# An antibody Fv against a Streptomyces cupin

Target, a cupin from Streptomyces: MFRLLRSTGTPSSPTGSRELCAWRGEIPAGTRAPAHTVNREEIFHLLSGELLITLEGTTHRVTAGDTVIINPGATLAVENPATEVAVSWVTTSRGLEATLADGTRVVPPWAN

Starting heavy chain (HC) and light chain (LC), each numbered sequentially: VH: EVTLKESGPALVKPTQTLTLTCTFSGFSMRKEKLRAGWIRQPPGKALEWLANIDWNDLKDYNPSLKNRLTISKDTSKNQVVLTMTNMDPVDTATYYCARIYELGFAVWGQGTMVTVSS VL: DIQMTQSPSSLSASVGDRVTITCLASEDVSFFLAWYQQKPGKAPKLLIYAISNLASGVPSRFSGSGSGTDYTLTISSLQPEDFATYYCQQTIVTSWTFGGGTKVEIK

Structure prediction before any mutation:
Amino acid sequence: MFRLLRSTGTPSSPTGSRELCAWRGEIPAGTRAPAHTVNREEIFHLLSGELLITLEGTTHRVTAGDTVIINPGATLAVENPATEVAVSWVTTSRGLEATLADGTRVVPPWAN
Amino acid sequence: EVTLKESGPALVKPTQTLTLTCTFSGFSMRKEKLRAGWIRQPPGKALEWLANIDWNDLKDYNPSLKNRLTISKDTSKNQVVLTMTNMDPVDTATYYCARIYELGFAVWGQGTMVTVSS
Amino acid sequence: DIQMTQSPSSLSASVGDRVTITCLASEDVSFFLAWYQQKPGKAPKLLIYAISNLASGVPSRFSGSGSGTDYTLTISSLQPEDFATYYCQQTIVTSWTFGGGTKVEIK
Repeated sequence: MFRLLRSTGTPSSPTGSRELCAWRGEIPAGTRAPAHTVNREEIFHLLSGELLITLEGTTHRVTAGDTVIINPGATLAVENPATEVAVSWVTTSRGLEATLADGTRVVPPWAN
Repeated sequence: EVTLKESGPALVKPTQTLTLTCTFSGFSMRKEKLRAGWIRQPPGKALEWLANIDWNDLKDYNPSLKNRLTISKDTSKNQVVLTMTNMDPVDTATYYCARIYELGFAVWGQGTMVTVSS
Repeated sequence: DIQMTQSPSSLSASVGDRVTITCLASEDVSFFLAWYQQKPGKAPKLLIYAISNLASGVPSRFSGSGSGTDYTLTISSLQPEDFATYYCQQTIVTSWTFGGGTKVEIK
């Protein structure tokens, strides 16, 4: 049985899915998320706009239609230096936690 | 335990340059990745972010003030320095330095009151 | 620039009350939302980071929730030491911004 998930601009609850989390993310102009690692694989698909994504020290310009695969433990930093919002679809497995360079652990509420 | 202390003049004249120093104790900038920032609060008013700096010397400034602000660090002295040019009476505020940790300003100095008047 | 709008600007409450403070962002701030407590004459203290994560030493009566542009700080049972001003802050863009503050006063 297949379910249609519709973006509401907020992360989806795991209530509709047993193993995976997916959401539509809006990344404002001027975003600079700090460098971090994640404990789960993430698939990041850019729907519109552009981003600078640094993976393991290498910076990539990501544009609409591009897909980024982030392996567990890889160092990731995300920037939107453009003047427009970037819109993405993100998929990961339940239990996602991020670890910042300073050792801070972050548990997003929608990924539990 | 990490502590921060702001130092600098309590009184400056209009048009002068303010230099504030934040000294860290219980933290070694040589051994640990520092992220820090400056915040001000005019008397009775809300907090206003000024500038951030990290261990790679990546700097961010409040865009309404960026022409007037310079942030720097001295790793050997365990210090972060803020310079603000062309001071005006509206810049009268308590100035705080803070360590960035846990995606926010986790450790604050006690603050230093700076009055700008003739 | 992302504007952060807090409501109410002030409130009066009694010890034991449940208190709720709202923070609205002009754009989606994802999980880059923090809350601070400031008592008169003191520096602010980090209370909550990343929407709902309690900073070290913060009592469990404090909680944060929200997503997108709408965020809430809740104090489940107000204590005498909780009378203070509370600020939200976004840290998603390079120009960090605070809300205007919410003053919680004794009734």

Every structure and effect on binding described here was a computational prediction rather than a measurement.

## The third loops and LC position 30

The first step combined HC Y101K/A106D with LC V93T. HC Tyr101 had rested against target Asp102, HC Ala106 had no steady contact, and LC Val93 had lain on target Gly30 and Thr31. Bearing these replacements, the binder was predicted to bind more strongly, and all three were kept. LC Thr93 held the same contacts, HC Lys101 only grazed Asp102 in this model, and HC Asp106 found no steady partner, so the contacts did not explain the gain.

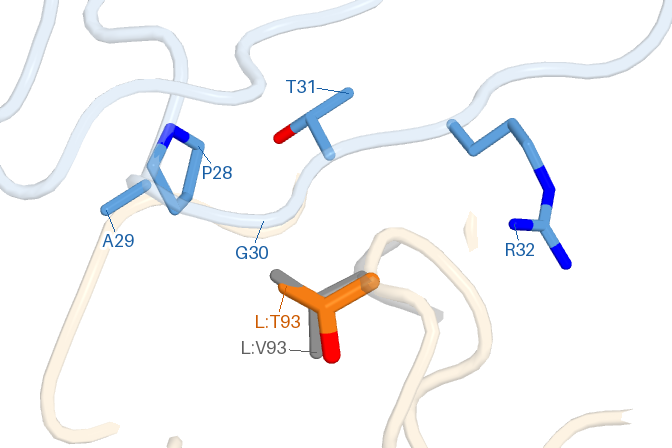
LC V93T beside target Gly30 and Thr31, with the old side chain gray, the new one orange and target residues blue. Only one of the repeated predictions is pictured each time, with dashes for its possible hydrogen bonds; only those that persist from model to model count as bonds in the text.

Step 2 joined HC E102S to LC I92L/T93S. HC Glu102 had brushed target Asp102 and Thr104. LC Ile92 had touched target Thr31 and shared a backbone hydrogen bond with Arg32, while LC Thr93 covered target Gly30 and Thr31. The thing to know about this set is that it greatly weakened the computed interaction, and it was dropped. No reliable binding orientation emerged, leaving no contacts from which to assign blame.

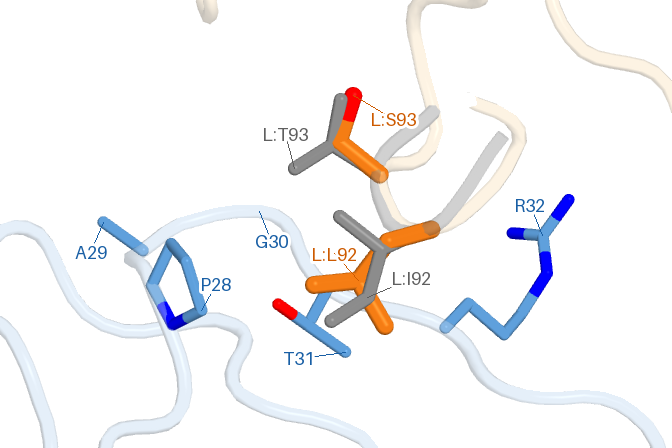
LC I92L/T93S beside target Gly30, Thr31 and Arg32.

Step 3 made LC S30T alone, where serine had only skimmed target Trp110. With this replacement engineered in, the target was expected to find the binder a looser partner, so serine stayed. Threonine made only glancing contact with target Glu26 and Trp110. Branching next to the backbone may have been awkward here, with no firm contact to compensate.

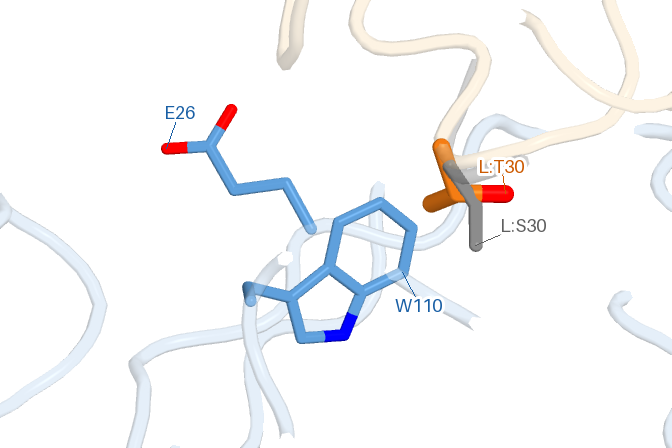
LC S30T with target Glu26 and Trp110.

Step 4 paired HC E102S with LC S30Q, replacing residues that had scarcely reached target Asp102 and Thr104, and Trp110, respectively. Versus the best design so far, this variant was predicted to be the stronger binder, and both replacements were carried forward. HC Ser102 made a backbone hydrogen bond to target Asp102 and also bonded to Thr104, while LC Gln30 hydrogen-bonded to the backbone of target Glu26. Removing a negative charge near Asp102 may have helped, as may glutamine's longer polar reach, but their contributions were not separated.

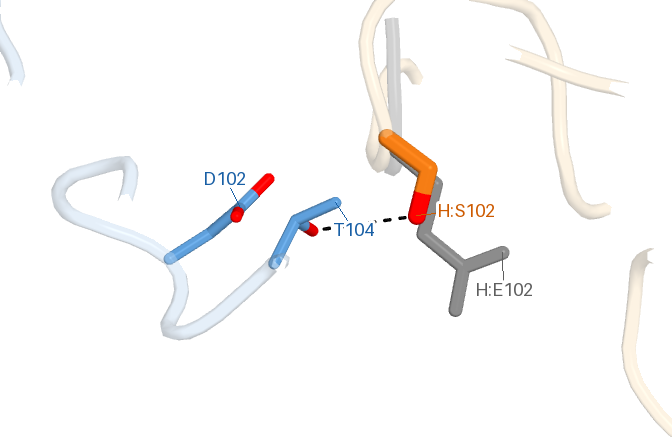
HC E102S with target Asp102 and Thr104.

## The hydrophobic contacts and their polar neighbours

Step 5 combined HC L103W with LC F31V. HC Leu103 had sat against target Pro34 and Leu100, and LC Phe31 against target Val106, Pro108 and Trp110. Introduced into the best design so far, the pair produced a large loss in predicted binding and was discarded. The tryptophan added target His36 and Val106 to leucine's partners, and LC Tyr49 and Asn53 gained hydrogen bonds to the target backbone. However, LC Val31 did not reach Val106, and LC Phe32 lost Pro34. The bulky indole may have crowded its neighbours off the target.

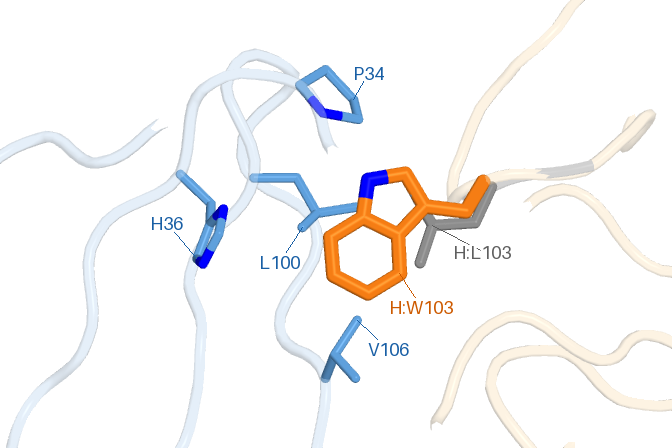
HC L103W among target Pro34, His36, Leu100 and Val106.

Step 6 made LC Q30D/F32M. LC Gln30 had bonded to the target's Glu26 backbone, and LC Phe32 had covered target Ala33 and Pro34. According to the prediction, this variant bound worse than the best design so far, and it was set aside. Methionine kept the ring's partners, whereas aspartate lost the hydrogen bond and lay against target Trp110. A short acidic side chain plausibly suited the neighbourhood of Glu26 poorly, although methionine could have shared the cost.

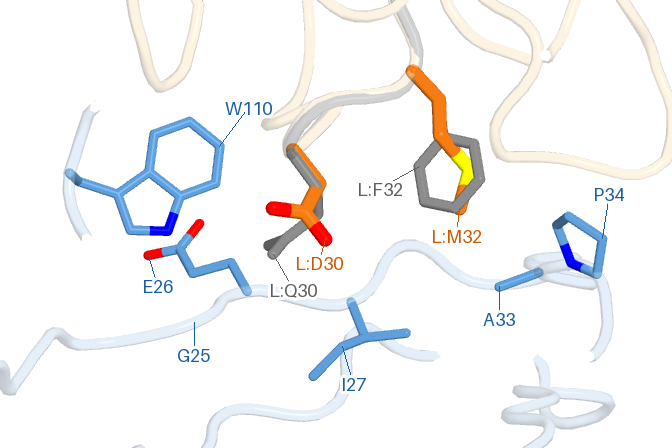
LC Q30D/F32M with target Glu26, Ala33, Pro34 and Trp110.

Step 7 made LC E27Y/T93V/T94V. LC Glu27 had touched target Pro28, and LC Thr93 target Gly30 and Thr31. LC Thr94 had leaned on target Arg32 and shared a backbone hydrogen bond with Gly30. Bearing these replacements, the binder was predicted to bind far less strongly, and none was kept. LC Tyr27 added target Val85 and LC Val93 held its partners, but LC Val94 lost steady contact, and the bond between LC Ile92 and target Arg32 vanished. Disrupted backbone pairing along this loop was a likely cause.

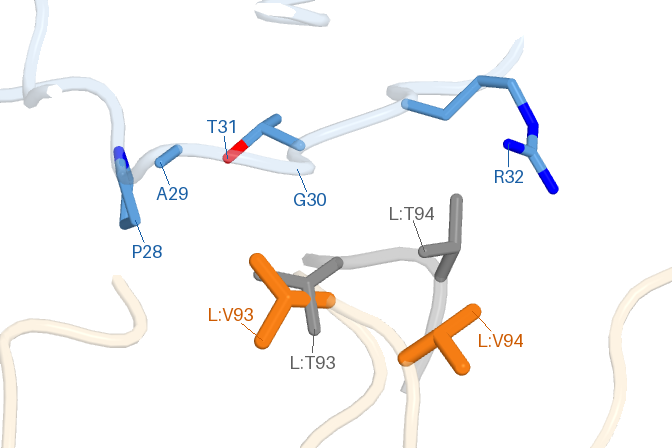
LC T93V/T94V beside target Gly30, Thr31 and Arg32.

Step 8 tested LC I51Y, where isoleucine had rested on target Pro109 and Trp110. The point about this replacement is that it left the predicted interaction about the same, so isoleucine remained. Tyrosine instead hydrogen-bonded to the backbone of target Val107, while LC Phe31 picked up Pro109 and LC Asn53 bonded to the backbone of target Arg105. The gains apparently balanced the lost packing.

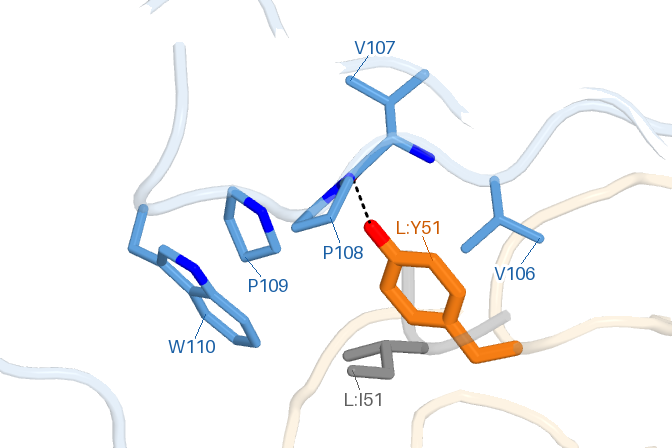
LC I51Y near target Val107, Pro109 and Trp110.

Step 9 restored two starting residues through HC K101Y and LC Q30S. The lysine had by now settled against target Asp102, and the glutamine had held the backbone of target Glu26. With both reversions in place, the target was expected to find the binder a looser partner, and they were rejected. HC Tyr101 touched Asp102 and bonded to its backbone, but LC Ser30 merely brushed target Trp110. This suggested, without isolating it, that glutamine's hydrogen bond mattered.

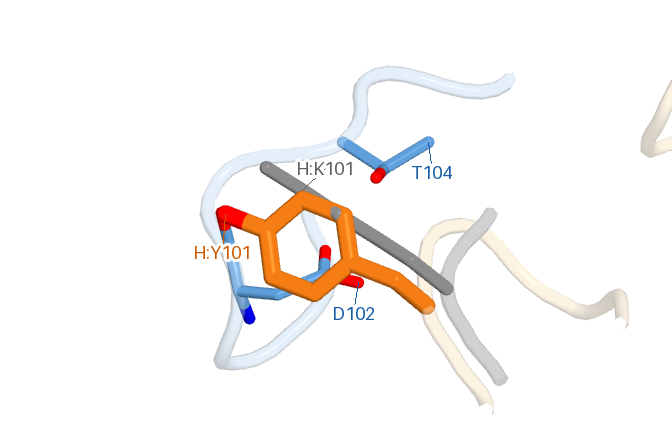
HC K101Y with target Asp102 and Thr104.

Step 10 made LC F31V alone, removing the ring that had lain on target Val106, Pro108 and Trp110. Versus the best design so far, this variant was computed to be the stronger binder, and it was adopted. Valine kept all these partners, so a compact hydrophobic group perhaps fitted the patch more comfortably. Because step 5 differed from this variant only by HC L103W, its large loss could now be traced to the tryptophan.

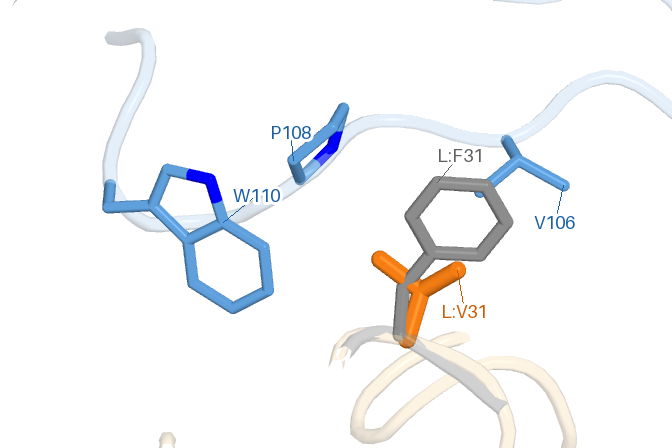
LC F31V against target Val106, Pro108 and Trp110.

## LC positions 50 and 93

Step 11 made LC A50V/N53Q/T93S. The alanine had touched target Val106, the asparagine had grazed target Arg105, and the threonine had rested on target Gly30. Introduced into the best design so far, the set produced a loss in predicted binding and was dropped. LC Val50 kept Val106, and LC Gln53 bonded to the backbone of target Arg105 and Val107, but LC Ser93 retained only faint contact. The added hydrogen bonds seemingly failed to offset lost packing at LC 93 or extra bulk at LC 50.

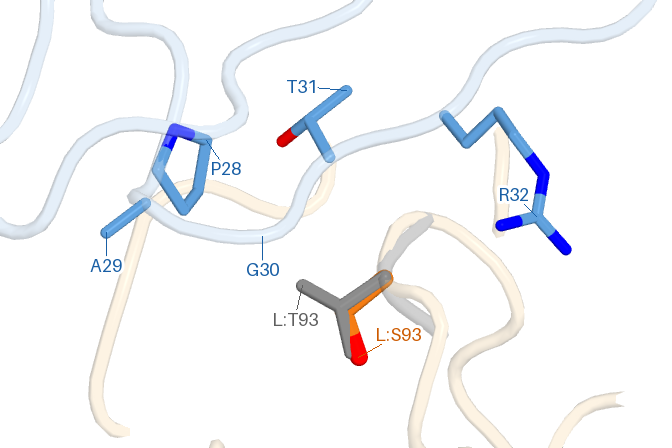
LC T93S beside target Gly30, Thr31 and Arg32.

Step 12, LC A50I/T93F, enlarged the residues that had met target Val106 and Gly30, respectively. According to the prediction, this variant bound far worse than the best design so far, which stood unchanged. LC Ile50 hardly reached the target, LC Phe93 lay on target Pro28 and Thr31, and the whole binder shifted. New contacts appeared, but HC Leu103 lost target Pro34, and LC Ile2 and Glu27 lost target Pro28. One or both side chains were probably too large for the original arrangement.

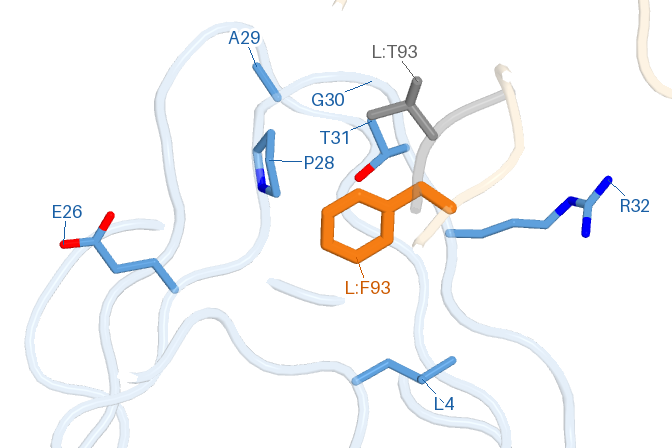
LC T93F near target Pro28, Gly30 and Thr31.

## Around target Glu26, Arg32 and Trp110

Step 13 paired HC D60E with LC Q30Y. The aspartate had formed a salt bridge with target Arg32, and the glutamine a hydrogen bond with the backbone of target Glu26. Bearing this pair, the binder was predicted to bind much less strongly, and neither was kept. Both interactions survived, and tyrosine also lay against target Gly25, Glu26 and Trp110. However, LC Ile51 and Ser67 lost Trp110, suggesting that the new ring disturbed packing there, though the longer HC acid could also have contributed.

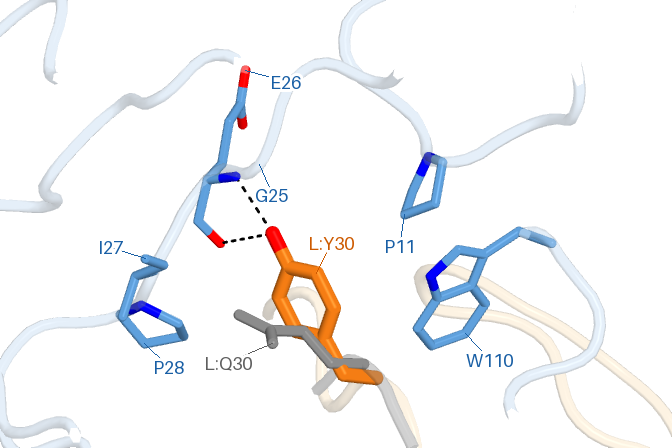
LC Q30Y with target Gly25, Glu26 and Trp110.

Step 14 made LC Q30I alone, again replacing the glutamine bonded to target Glu26. What mattered about this replacement was that it sharply weakened the modelled interaction, so glutamine stayed. Isoleucine touched target Ile27 and Trp110, but its side chain could not hydrogen-bond, and LC Ser67 lost Trp110. Together with the earlier threonine, this suggested a preference for an unbranched polar side chain.

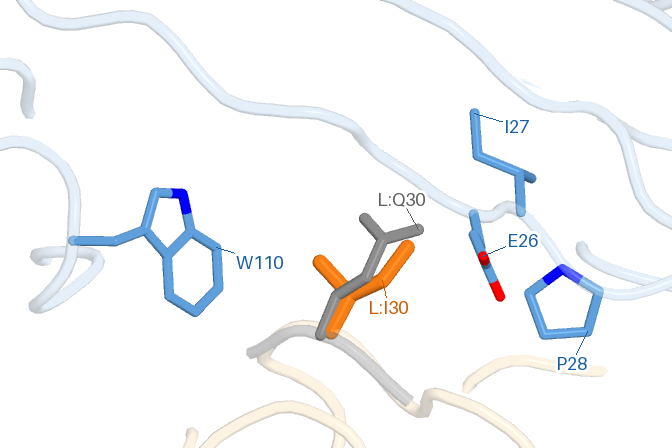
LC Q30I with target Glu26, Ile27 and Trp110.

Step 15 combined HC D60W with LC E27F/Y49E. HC Asp60 had paired with target Arg32, LC Glu27 had touched target Pro28, and the framework residue LC Tyr49 had rested on target Thr104. With these replacements engineered in, the target was expected to find the binder a far looser partner, and they were discarded. The binder could not be placed with confidence. Removing the charge that had paired with Arg32 was one plausible cause among three simultaneous changes.

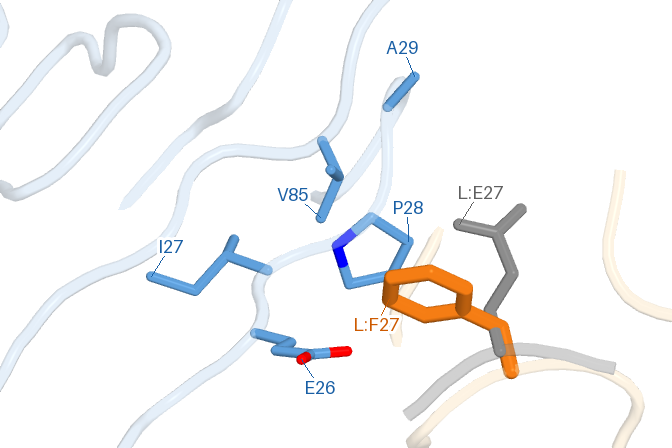
LC E27F near target Pro28 and Val85.

Step 16 made LC D28K/V31Y. The aspartate had touched target Glu26 and bonded to its backbone, while the valine had sat on target Val106, Pro108 and Trp110. Versus the best design so far, this variant was predicted to be much the weaker binder and was rejected. Lysine gained a salt bridge with Glu26 and a bond to the backbone of target Gly9, but approached the positively charged target Arg24. Tyrosine kept valine's partners, while LC Ser67 lost Trp110. Charge repulsion, renewed bulk at LC 31, or both may have outweighed the salt bridge.

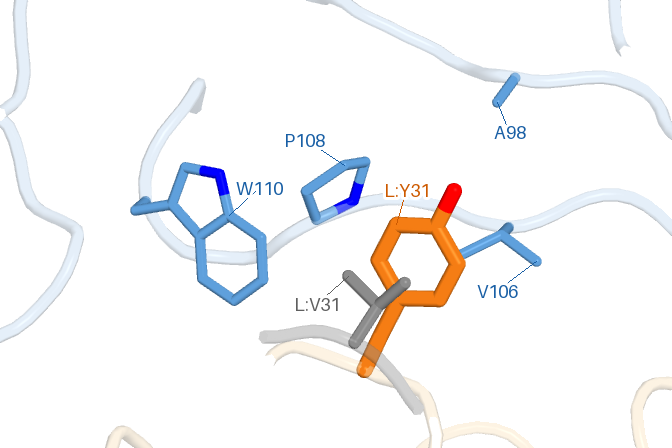
LC V31Y against target Val106, Pro108 and Trp110.

Step 17 made LC Q30L/S52W. The glutamine had held the backbone of target Glu26, and the serine had just skimmed target Pro109. Introduced into the best design so far, the pair produced a loss in computed binding and was not retained. Leucine gave up the hydrogen bond. Tryptophan covered target Pro108, Pro109 and Trp110, but LC Val31 lost Pro108 and LC Ile51 lost the other two, so the ring seemed to displace existing packing.

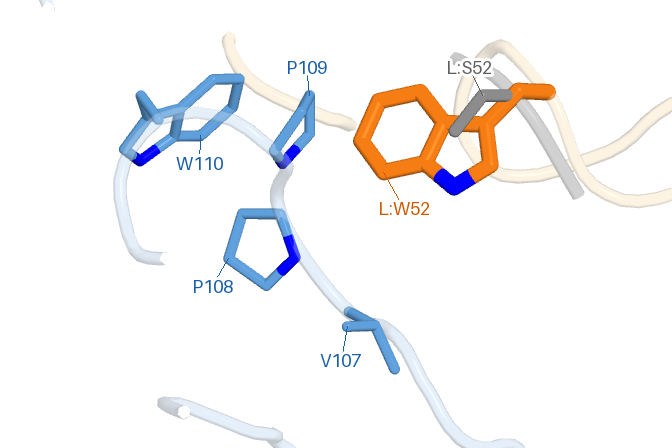
LC S52W beside target Pro108, Pro109 and Trp110.

Step 18 tested LC I92F. Isoleucine had lain against target Pro28 and Thr31 and shared a backbone hydrogen bond with Arg32. According to the prediction, the variant bound far worse than the best design so far, so isoleucine remained. Phenylalanine kept the packing and added target Ile27, and LC Thr94 gained a bond to target Gly30, but the Arg32 backbone bond disappeared. The larger ring probably pushed the loop out of alignment.

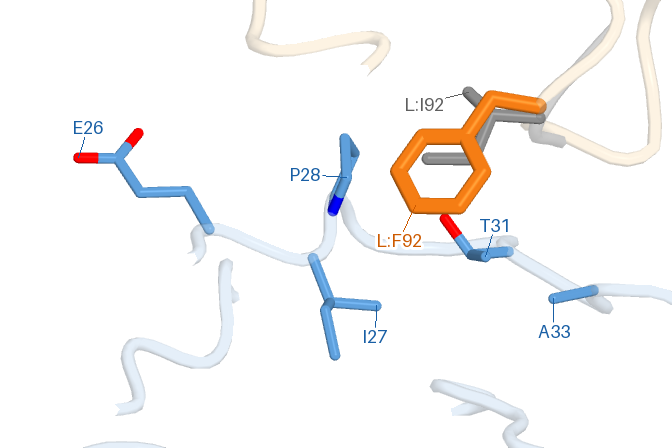
LC I92F with target Ile27, Pro28 and Thr31.

## The whole interface

The best design overall came from step 10 and carried HC Y101K/E102S/A106D and LC S30Q/F31V/V93T. It was predicted to bind far better than the start, with a confidently modelled interface.

Final sequences: VH: EVTLKESGPALVKPTQTLTLTCTFSGFSMRKEKLRAGWIRQPPGKALEWLANIDWNDLKDYNPSLKNRLTISKDTSKNQVVLTMTNMDPVDTATYYCARIKSLGFDVWGQGTMVTVSS VL: DIQMTQSPSSLSASVGDRVTITCLASEDVQVFLAWYQQKPGKAPKLLIYAISNLASGVPSRFSGSGSGTDYTLTISSLQPEDFATYYCQQTITTSWTFGGGTKVEIK

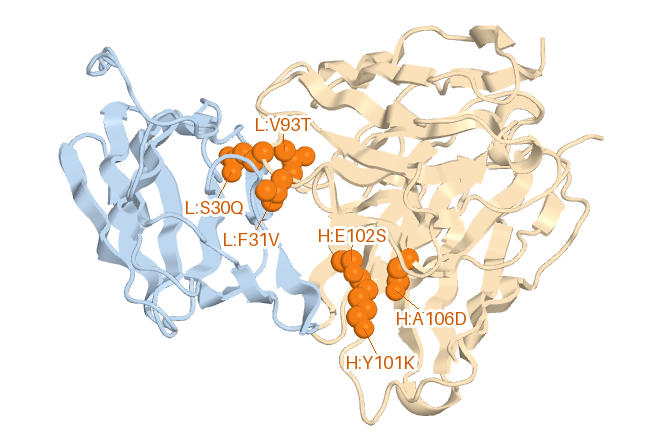
The final complex, with the target pale blue, the binder pale orange and side chains that differ from the start as orange spheres.

The predictions favored a binder that preserved the backbone pairing of LC Ile92 and Thr94 with target Arg32 and Gly30, kept a modest threonine between them, and retained HC Asp60 opposite the charge of Arg32. They favored a long, unbranched polar glutamine at LC 30, reaching the backbone of target Glu26. A small serine at HC 102 suited target Asp102 and Thor104, although its benefit was seen only alongside that glutamine.

On the hydrophobic surfaces, the favored design placed compact LC Val31, Ala50 and Ile51 along target Val106 to Trp110, with HC Leu103 and LC Phe32 meeting at target Pro34. The predictions argued against tryptophan at HC 103, phenylalanine at LC 92 and threonine or isoleucine at LC 30, and preferred valine to a ring at LC 31. Less directly, they disfavored bulk at LC 50 or 93. Extra contacts repeatedly failed to improve predicted binding when they came at the expense of those already in place.